# Fitting a minibinder to a bacterial acetyltransferase

How can a small protein hold a surface where greasy and polar groups sit side by side? That was the problem posed by this acetyltransferase from Gammaproteobacteria. Its site mixes isoleucine, proline and phenylalanine with threonine, histidine and arginine, so a binder has to cover hydrocarbon without stranding groups that need hydrogen bonds.

The target sequence: MNGLNRATFPHYNETPMAISIIETRWDKHEAALRGLRQAVFIKEQHVPEELEWDGEDAAAIHFLALDAEQQPVGCIRLLPTGQISRLCVLSEQRNYGVGSSLLVAAEETARANGMKEIFLHAQTHATSFYEAAGFSVSGGIFMDANIPHRQMFKPLL

The starting binder, 66 residues long: QSPEEQMARMTPEQRKNFIADLEKAKKELAEAKKKGASEKEIKEQEAAIKFMEENPSFYTKAETVR

Predicted structure:
Amino acid sequence: MNGLNRATFPHYNETPMAISIIETRWDKHEAALRGLRQAVFIKEQHVPEELEWDGEDAAAIHFLALDAEQQPVGCIRLLPTGQISRLCVLSEQRNYGVGSSLLVAAEETARANGMKEIFLHAQTHATSFYEAAGFSVSGGIFMDANIPHRQMFKPLL
Amino acid sequence: QSPEEQMARMTPEQRKNFIADLEKAKKELAEAKKKGASEKEIKEQEAAIKFMEENPSFYTKAETVR
Repeated sequence: MNGLNRATFPHYNETPMAISIIETRWDKHEAALRGLRQAVFIKEQHVPEELEWDGEDAAAIHFLALDAEQQPVGCIRLLPTGQISRLCVLSEQRNYGVGSSLLVAAEETARANGMKEIFLHAQTHATSFYEAAGFSVSGGIFMDANIPHRQMFKPLL
Repeated sequence: QSPEEQMARMTPEQRKNFIADLEKAKKELAEAKKKGASEKEIKEQEAAIKFMEENPSFYTKAETVR
């Protein structure tokens, strides 16, 4: 008999999630991207609206995370410079690997486009998340949109 | 709610990460002062530390970057 031994597990919120990631452009998914960023950055984090909409979206590659019902639950932006930006996940969907999946998708696209490195300005509470993804801190702490940040980078091989 | 109340609502892992990041930021500020960093850089690092001390619950908001 193959016994089902339930090992003691670390405590964490885990629900199996059927998440799909799509690569997209601003003109194809503007409403979904705006809605996600408004909910997280503007409403939750109180980023001033004029700082959130920086004019870079039309030239960027965007990614959407969709749940099993095809509802947008997260996004990330990859600029032509190799900057990762605007990663956000709706609060109910956090800590289920959605952010990691978005980051992997953006990184793979950056690699496929021949970028030699990617970089980002992490809010300080998120630096451990990016370190686990292979990013390294590359500068001191600074303020952006009234929130503390650090620059981090990752060489692409 | 107070910083102490905010910390009480964090998971042990969130609290550990918060404490470690705050300690790192304070060490970096001290080093910047020793190296004669600009007044603007020092004030910005001080503002970030103050934000972190006043808002520990910010460390419950994972998976965001601007």

Every structure and outcome here came from a structural model, and so is a plausible prediction that no experiment has checked. A script chose the mutations, all in the binder, and each step was built on and compared with the best design so far.

## E28W, E44L and Y59H

Owing to E28W, E44L and Y59H, the predicted complex weakened. The binder's E28 had formed a salt bridge with target R150, while E44 had lain against target F142 and M143, and Y59 had hydrogen-bonded to target T124. Tryptophan cannot supply that charge, but the variant had no reliable placement, so the cause stayed open.

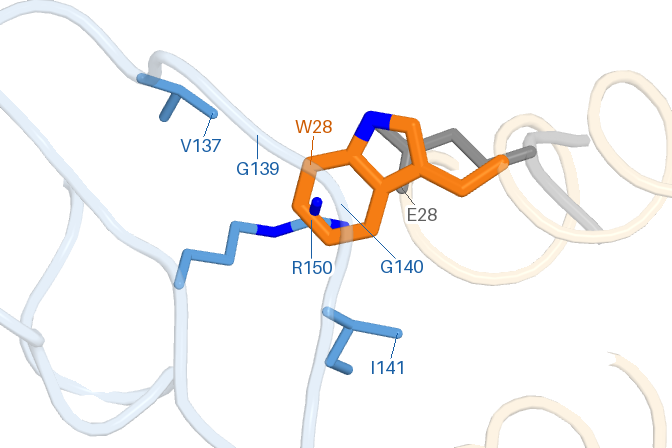
E28W near target I141 and R150, with the old side chain gray, the new one orange and target residues blue. Here and below, any dashes link polar atoms that lie close in one sampled model; the text goes by what most predictions agree on, which may be fewer bonds.

## V65I

The next step tried V65I, and modelled binding held steady. In the binder's tail, valine had nestled among target L87, L120, H121 and Y130. Isoleucine kept most of that packing and the backbone hydrogen bonds to target R86 and L87. The extra carbon apparently bought nothing, and valine stayed.

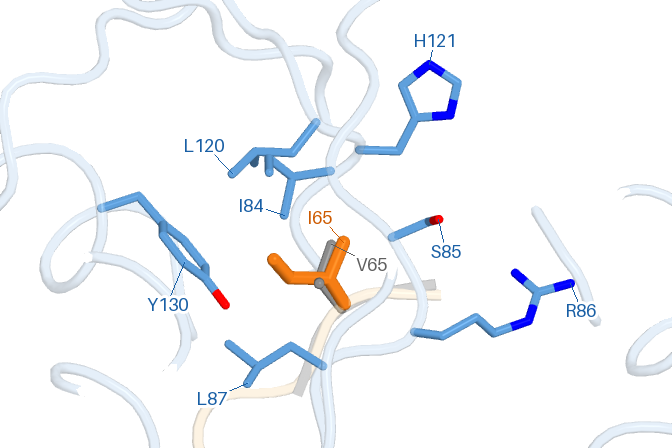
V65I among target L87, L120, H121 and Y130.

## F51Q and T64L

With F51Q and T64L, predicted affinity fell. F51, on the third helix, had covered target P148, and T64, in the tail, had hydrogen-bonded to target Q45, Q123 and H125. Either losing the ring or losing the hydroxyl could have hurt; the model could not place this binder with confidence.

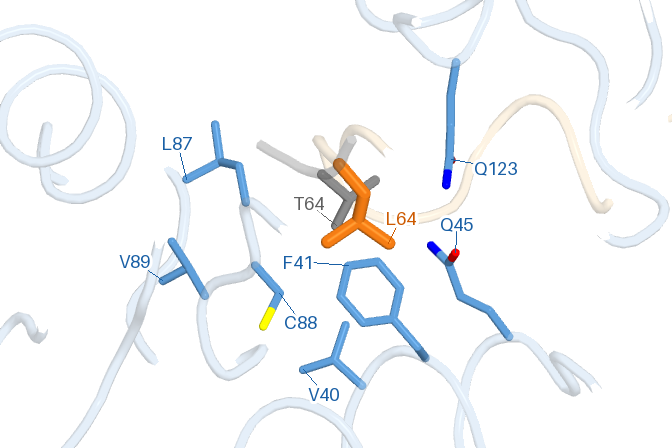
T64L near target Q45, C88 and Q123.

## R66Y

Owing to R66Y, the modelled complex strengthened. The terminal arginine had made a salt bridge with target E52, but had also sat near the like charge of target R86. Tyrosine instead packed against target F129, and the binder shifted, bringing its A25, A48 and F58 against target I141, M143 and P148, respectively. Relieved repulsion and better hydrophobic packing may both have helped. This became the best design so far.

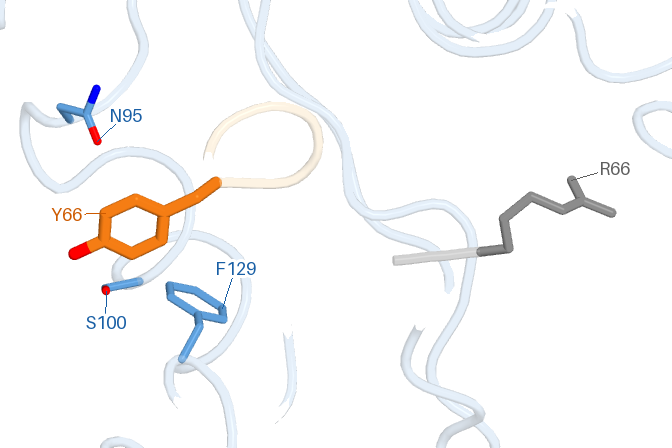
R66Y near target N95, S100 and F129.

## D21E, A47E and F58L

Then came D21E, A47E and F58L, and computed binding dropped. Positions 21 and 47 only grazed the target before and after. On the fourth helix, however, F58 had spanned target H125, I147 and P148, whereas leucine merely brushed H125. That lost coverage seemed the likeliest cause.

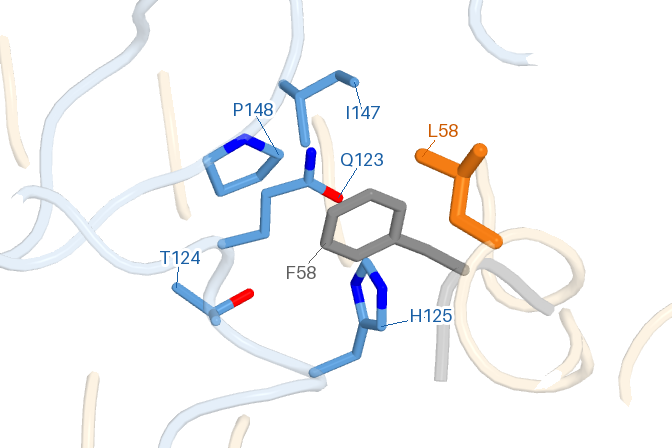
F58L beside target H125, I147 and P148.

## A62G and T64Q

With A62G and T64Q, predicted affinity rose. Glycine gave up alanine's packing on target H125, while glutamine reached target R94, which threonine by now only skimmed. The binder's E44 also recovered its hold on target F142 and M143. A more flexible tail and a longer side chain may have worked together, and both were kept.

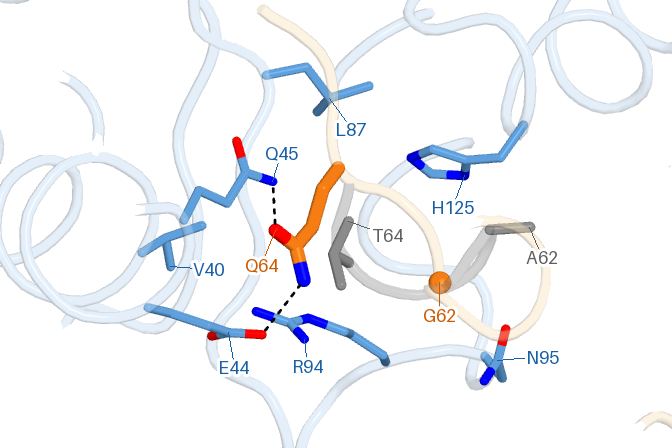
T64Q and A62G near target R94, N95 and H125.

## F58I and Y66M

Owing to F58I and Y66M, the computed complex weakened. Of the target patch that F58 had covered, Q123, H125, I147 and P148, isoleucine retained only the proline. Methionine made glancing contacts where tyrosine, in this model, had rested on target F41. Both replacements were hydrophobic, suggesting that ring shape mattered at one or both positions.

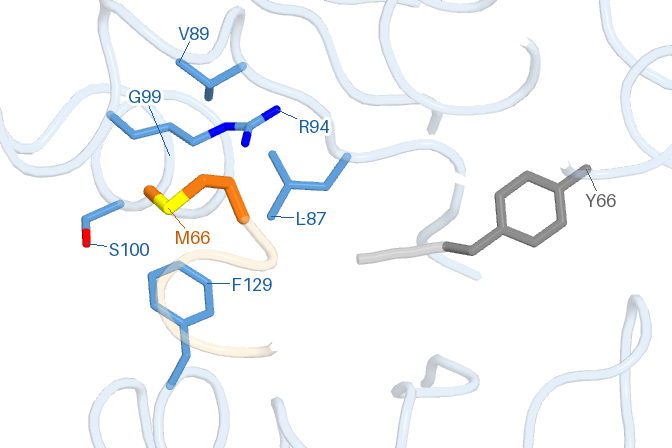
Y66M near target L87, V89 and F129.

## E28Q and F58S

This step tried E28Q and F58S; binding dropped sharply in the model, and no trustworthy arrangement emerged. Glutamine removed the charge that had paired with target R150, and serine was far too small to cover the surface beneath F58. The two losses could not be separated.

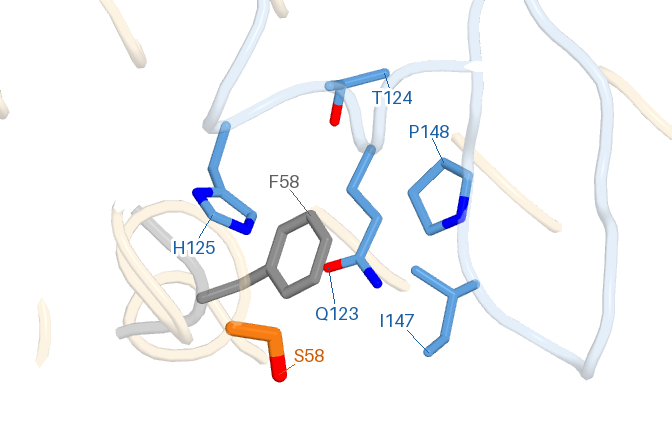
F58S by target Q123, H125, I147 and P148.

## N17K and K61M

With N17K and K61M, predicted affinity rose substantially. On the second helix, asparagine had hardly reached target S128. Lysine laid its long chain against target H125 and S128 and hydrogen-bonded to T127 and the backbone of T124. Methionine 61 traded lysine's packing on target H125 for target Q45 and a backbone hydrogen bond to R94. The lysine's new contacts offered an appealing explanation, though the mutations were tested, and carried forward, together.

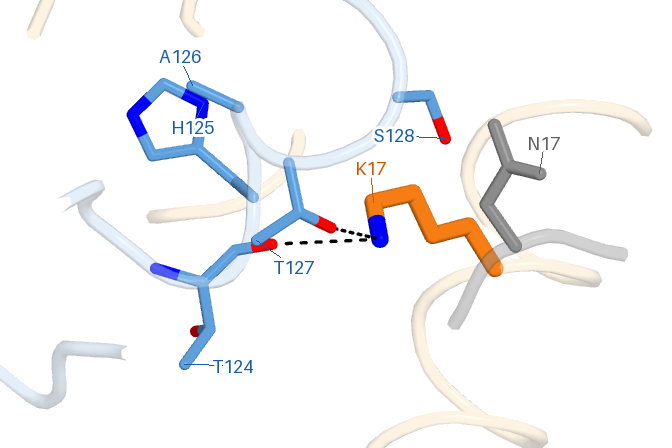
N17K beside target T124, H125, T127 and S128.

## A25Y and E63N

Owing to A25Y and E63N, the predicted complex weakened. Tyrosine packed against target T124, I141 and R150, well beyond alanine's reach, while position 63 went from faint contact to nothing steady. The binder's K17 lost target S128, and its E44 lost packing on target M143. Perhaps the ring disturbed the fit, but the contacts gave no clear answer.

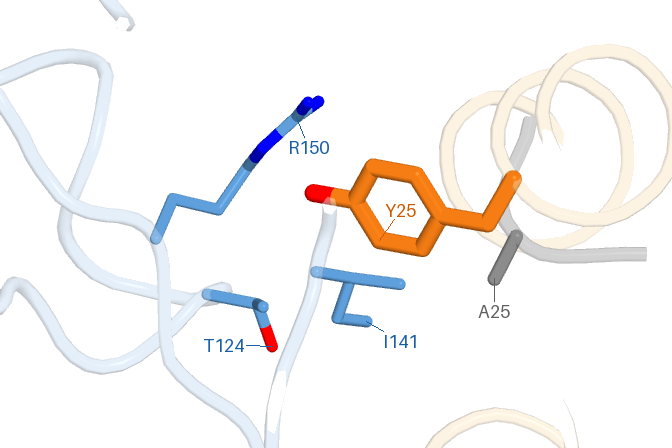
A25Y near target T124, I141 and R150.

## Y59Q and Q64S

Next were Y59Q and Q64S, and modelled binding dropped steeply. Glutamine 59 kept the hydrogen bond to target T124 but no longer packed against it. Serine lost Q64's packing on target V89 and R94 and its bond to the G99 backbone. The binder's K17 also lost its hydrogen bonds, so the damage seemed to spread beyond the mutated positions.

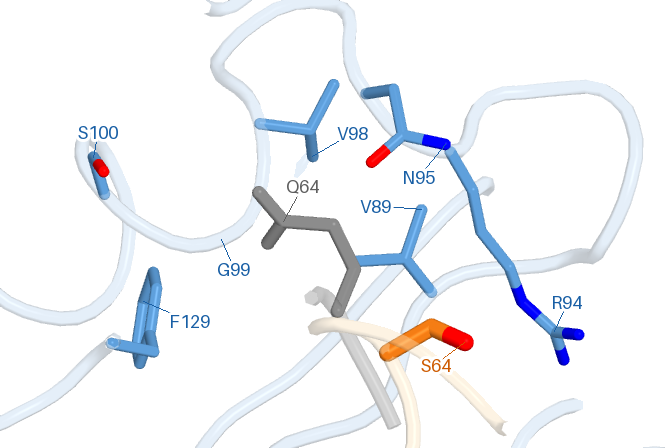
Q64S near target V89, R94 and G99.

## A47G and F51I

With A47G and F51I, computed affinity fell. Isoleucine still packed on target P148 and added M143, but glycine lost alanine's contact with that methionine, as did the binder's E44. Glycine also tends to destabilize helices, so the fault need not have been isoleucine's.

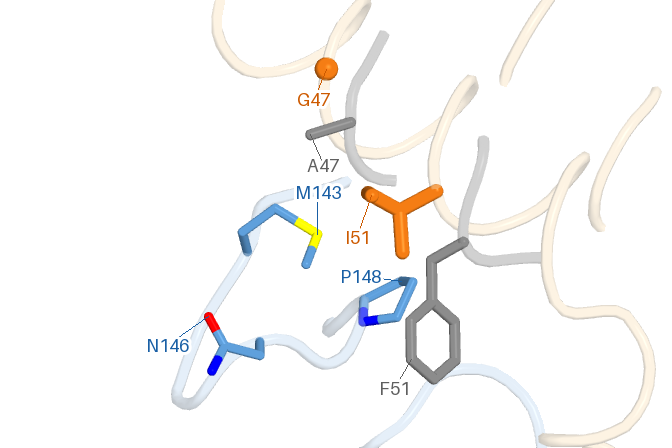
F51I and A47G beside target M143, N146 and P148.

## K17L and G62Y

Owing to K17L and G62Y, the modelled complex weakened greatly. Leucine, with no amine to donate hydrogen bonds, lost lysine's links to target T124 and T127 and found no lasting contact. Tyrosine, like the glycine before it, only grazed target H125. This supported a role for K17, although losing glycine might also have strained the tail.

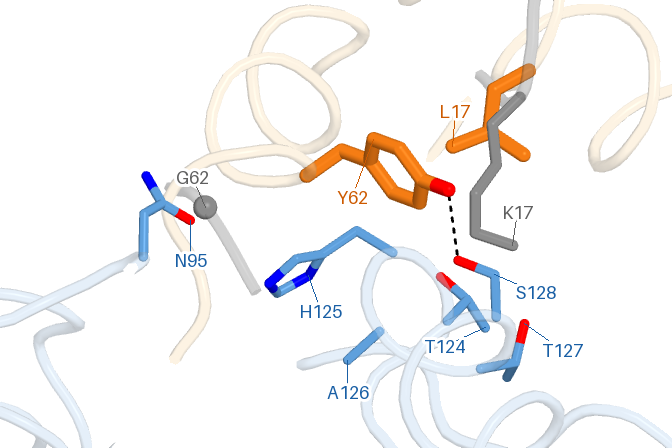
K17L and G62Y near target T124, H125, T127 and S128.

## D21I, M52L and Y66W

The following step tried D21I, M52L and Y66W; predicted binding dropped heavily, leaving no dependable placement. D21 and M52 had been marginal to the interface, whereas Y66 had fitted among target L87, A126, F129 and Y130. Tryptophan may have been too large, but the other mutations could have disturbed the binder's own helices.

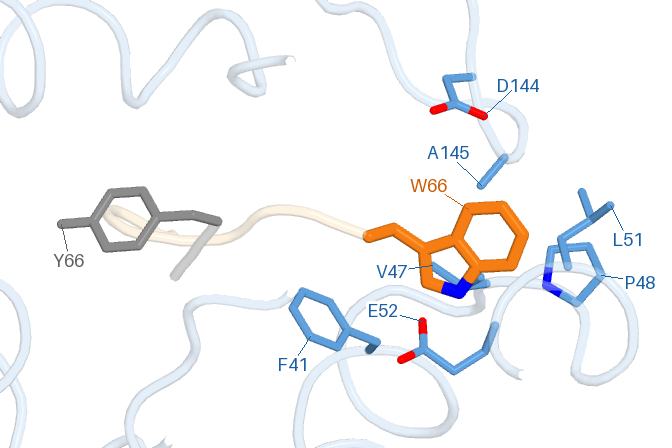
Y66W with target F41, V47, L51 and E52.

## K24E and E44M

With K24E and E44M, predicted affinity stayed about where it was. Glutamate 24 removed a like charge near target R150 but scarcely engaged it. Methionine preserved the packing on target F142 and M143 and lost the hydrogen bond to the M143 backbone. Small gains and losses may have cancelled, and neither mutation was kept.

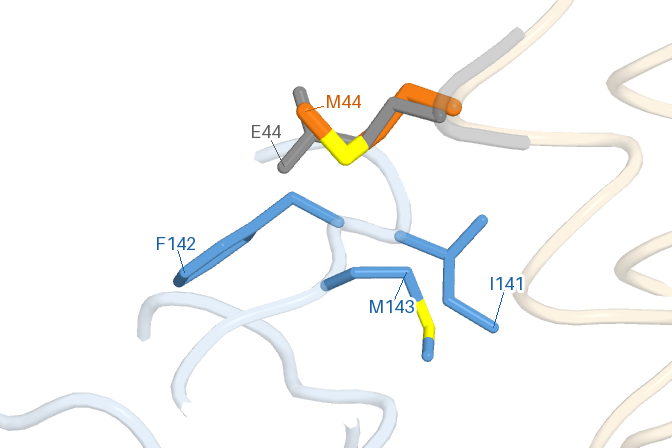
E44M beside target I141, F142 and M143.

## D21A, F51I and F58Y

Owing to D21A, F51I and F58Y, the computed complex weakened severely and could not be positioned reliably. D21 had only skimmed target T124, but both phenylalanines had packed on target P148. Removing one ring and adding a hydroxyl to the other may have spoiled that shared patch.

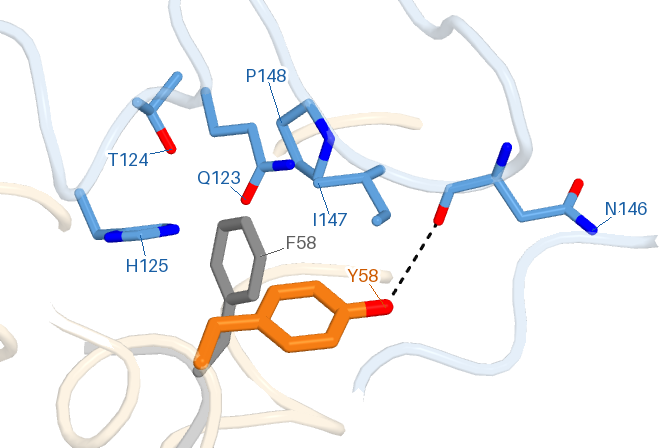
F58Y near target Q123, H125, I147 and P148.

## Q64K, V65E and Y66F

Then came Q64K, V65E and Y66F, and modelled binding rose. Lysine packed on target N95 in place of glutamine's V89 and R94. Where valine had leaned on target R94, glutamate hydrogen-bonded to target Q45 and H125, with its backbone bonded to R94. Phenylalanine kept target L87 and F129, and its backbone bond moved from L87 to G99. Position 65 had left its original hydrophobic surroundings, and a carboxylate plausibly suited its polar neighbors. All three mutations were carried forward.

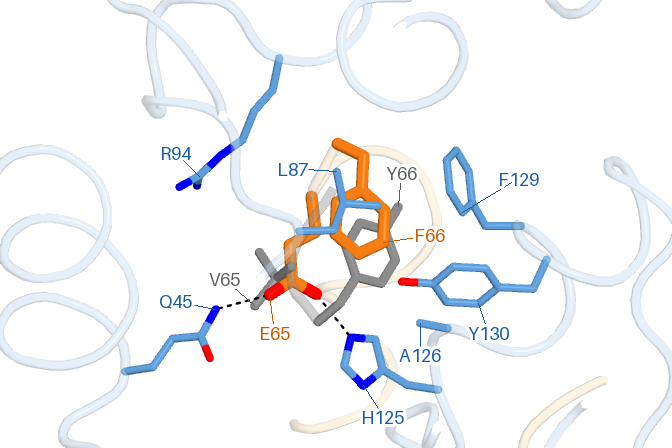
Y66F and V65E among target Q45, L87, R94, H125 and F129.

## F58K and E65A

With F58K and E65A, predicted affinity fell sharply. Lysine only brushed the target patch that phenylalanine had covered, and alanine gave up the hydrogen bonds to target Q45 and H125. The binder's K17 and M61 also lost target H125, suggesting that the whole cluster around this histidine had loosened.

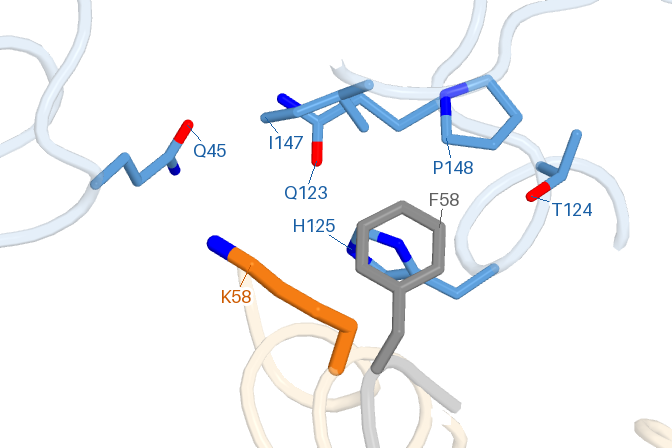
F58K near target Q123, H125, I147 and P148.

## F58W, E65V and F66R

Owing to F58W, E65V and F66R, the predicted complex weakened, and the binder shifted. Tryptophan packed broadly and hydrogen-bonded to target H125, though it lost P148. Valine lost glutamate's hydrogen bonds, and arginine only grazed target L87 and left F129. The tail's losses may have outweighed anything tryptophan offered.

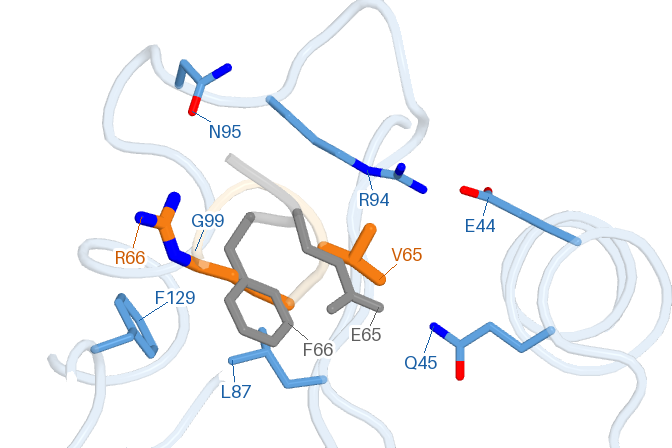
F66R and E65V near target Q45, L87, R94 and F129.

## What this target wants from a binder

The best design overall carried N17K, K61M, A62G, T64K, V65E and R66F. It had a confidently modelled interface and was predicted to bind far better than the start.

Its sequence: QSPEEQMARMTPEQRKKFIADLEKAKKELAEAKKKGASEKEIKEQEAAIKFMEENPSFYTMGEKEF

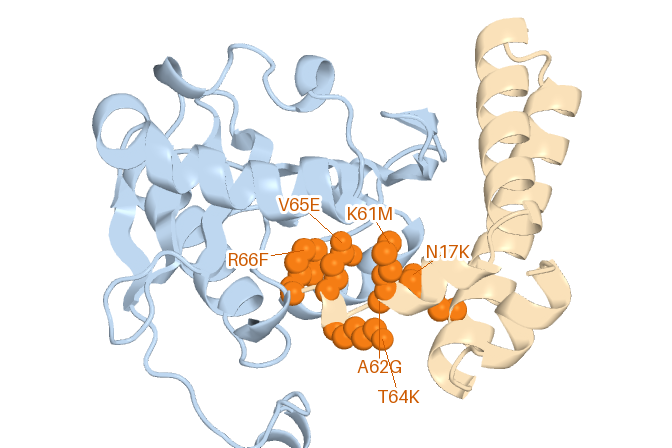
The whole final complex, with the target pale blue, the binder pale orange and side chains that differ from the start as orange spheres.

The predictions favored broad hydrophobic coverage of the target's I141, M143, I147 and P148, supplied mainly by phenylalanines at binder positions 51 and 58 and alanines at 25 and 48. Every variant that replaced F58 fared worse, though always alongside other mutations. At position 66, they favored tyrosine or phenylalanine near target L87 and F129.

Around that packing, they favored well-placed polar groups: lysine 17 reaching target T124 and T127, tyrosine 59 on T124, glutamate 65 bonding to target Q45 and H125, and glutamate 28 paired with R150. Methionine 61, glycine 62 and a long polar side chain at 64 accompanied these in the better designs.

The models argued against arginine at 66, against shrinking the aromatic anchors, and against stripping the polar groups from 17, 28 or, in the final arrangement, 65. Extra bulk at 25 or 62 showed no benefit. Since most mutations came in groups, these preferences are firmer as a pattern than for any single residue.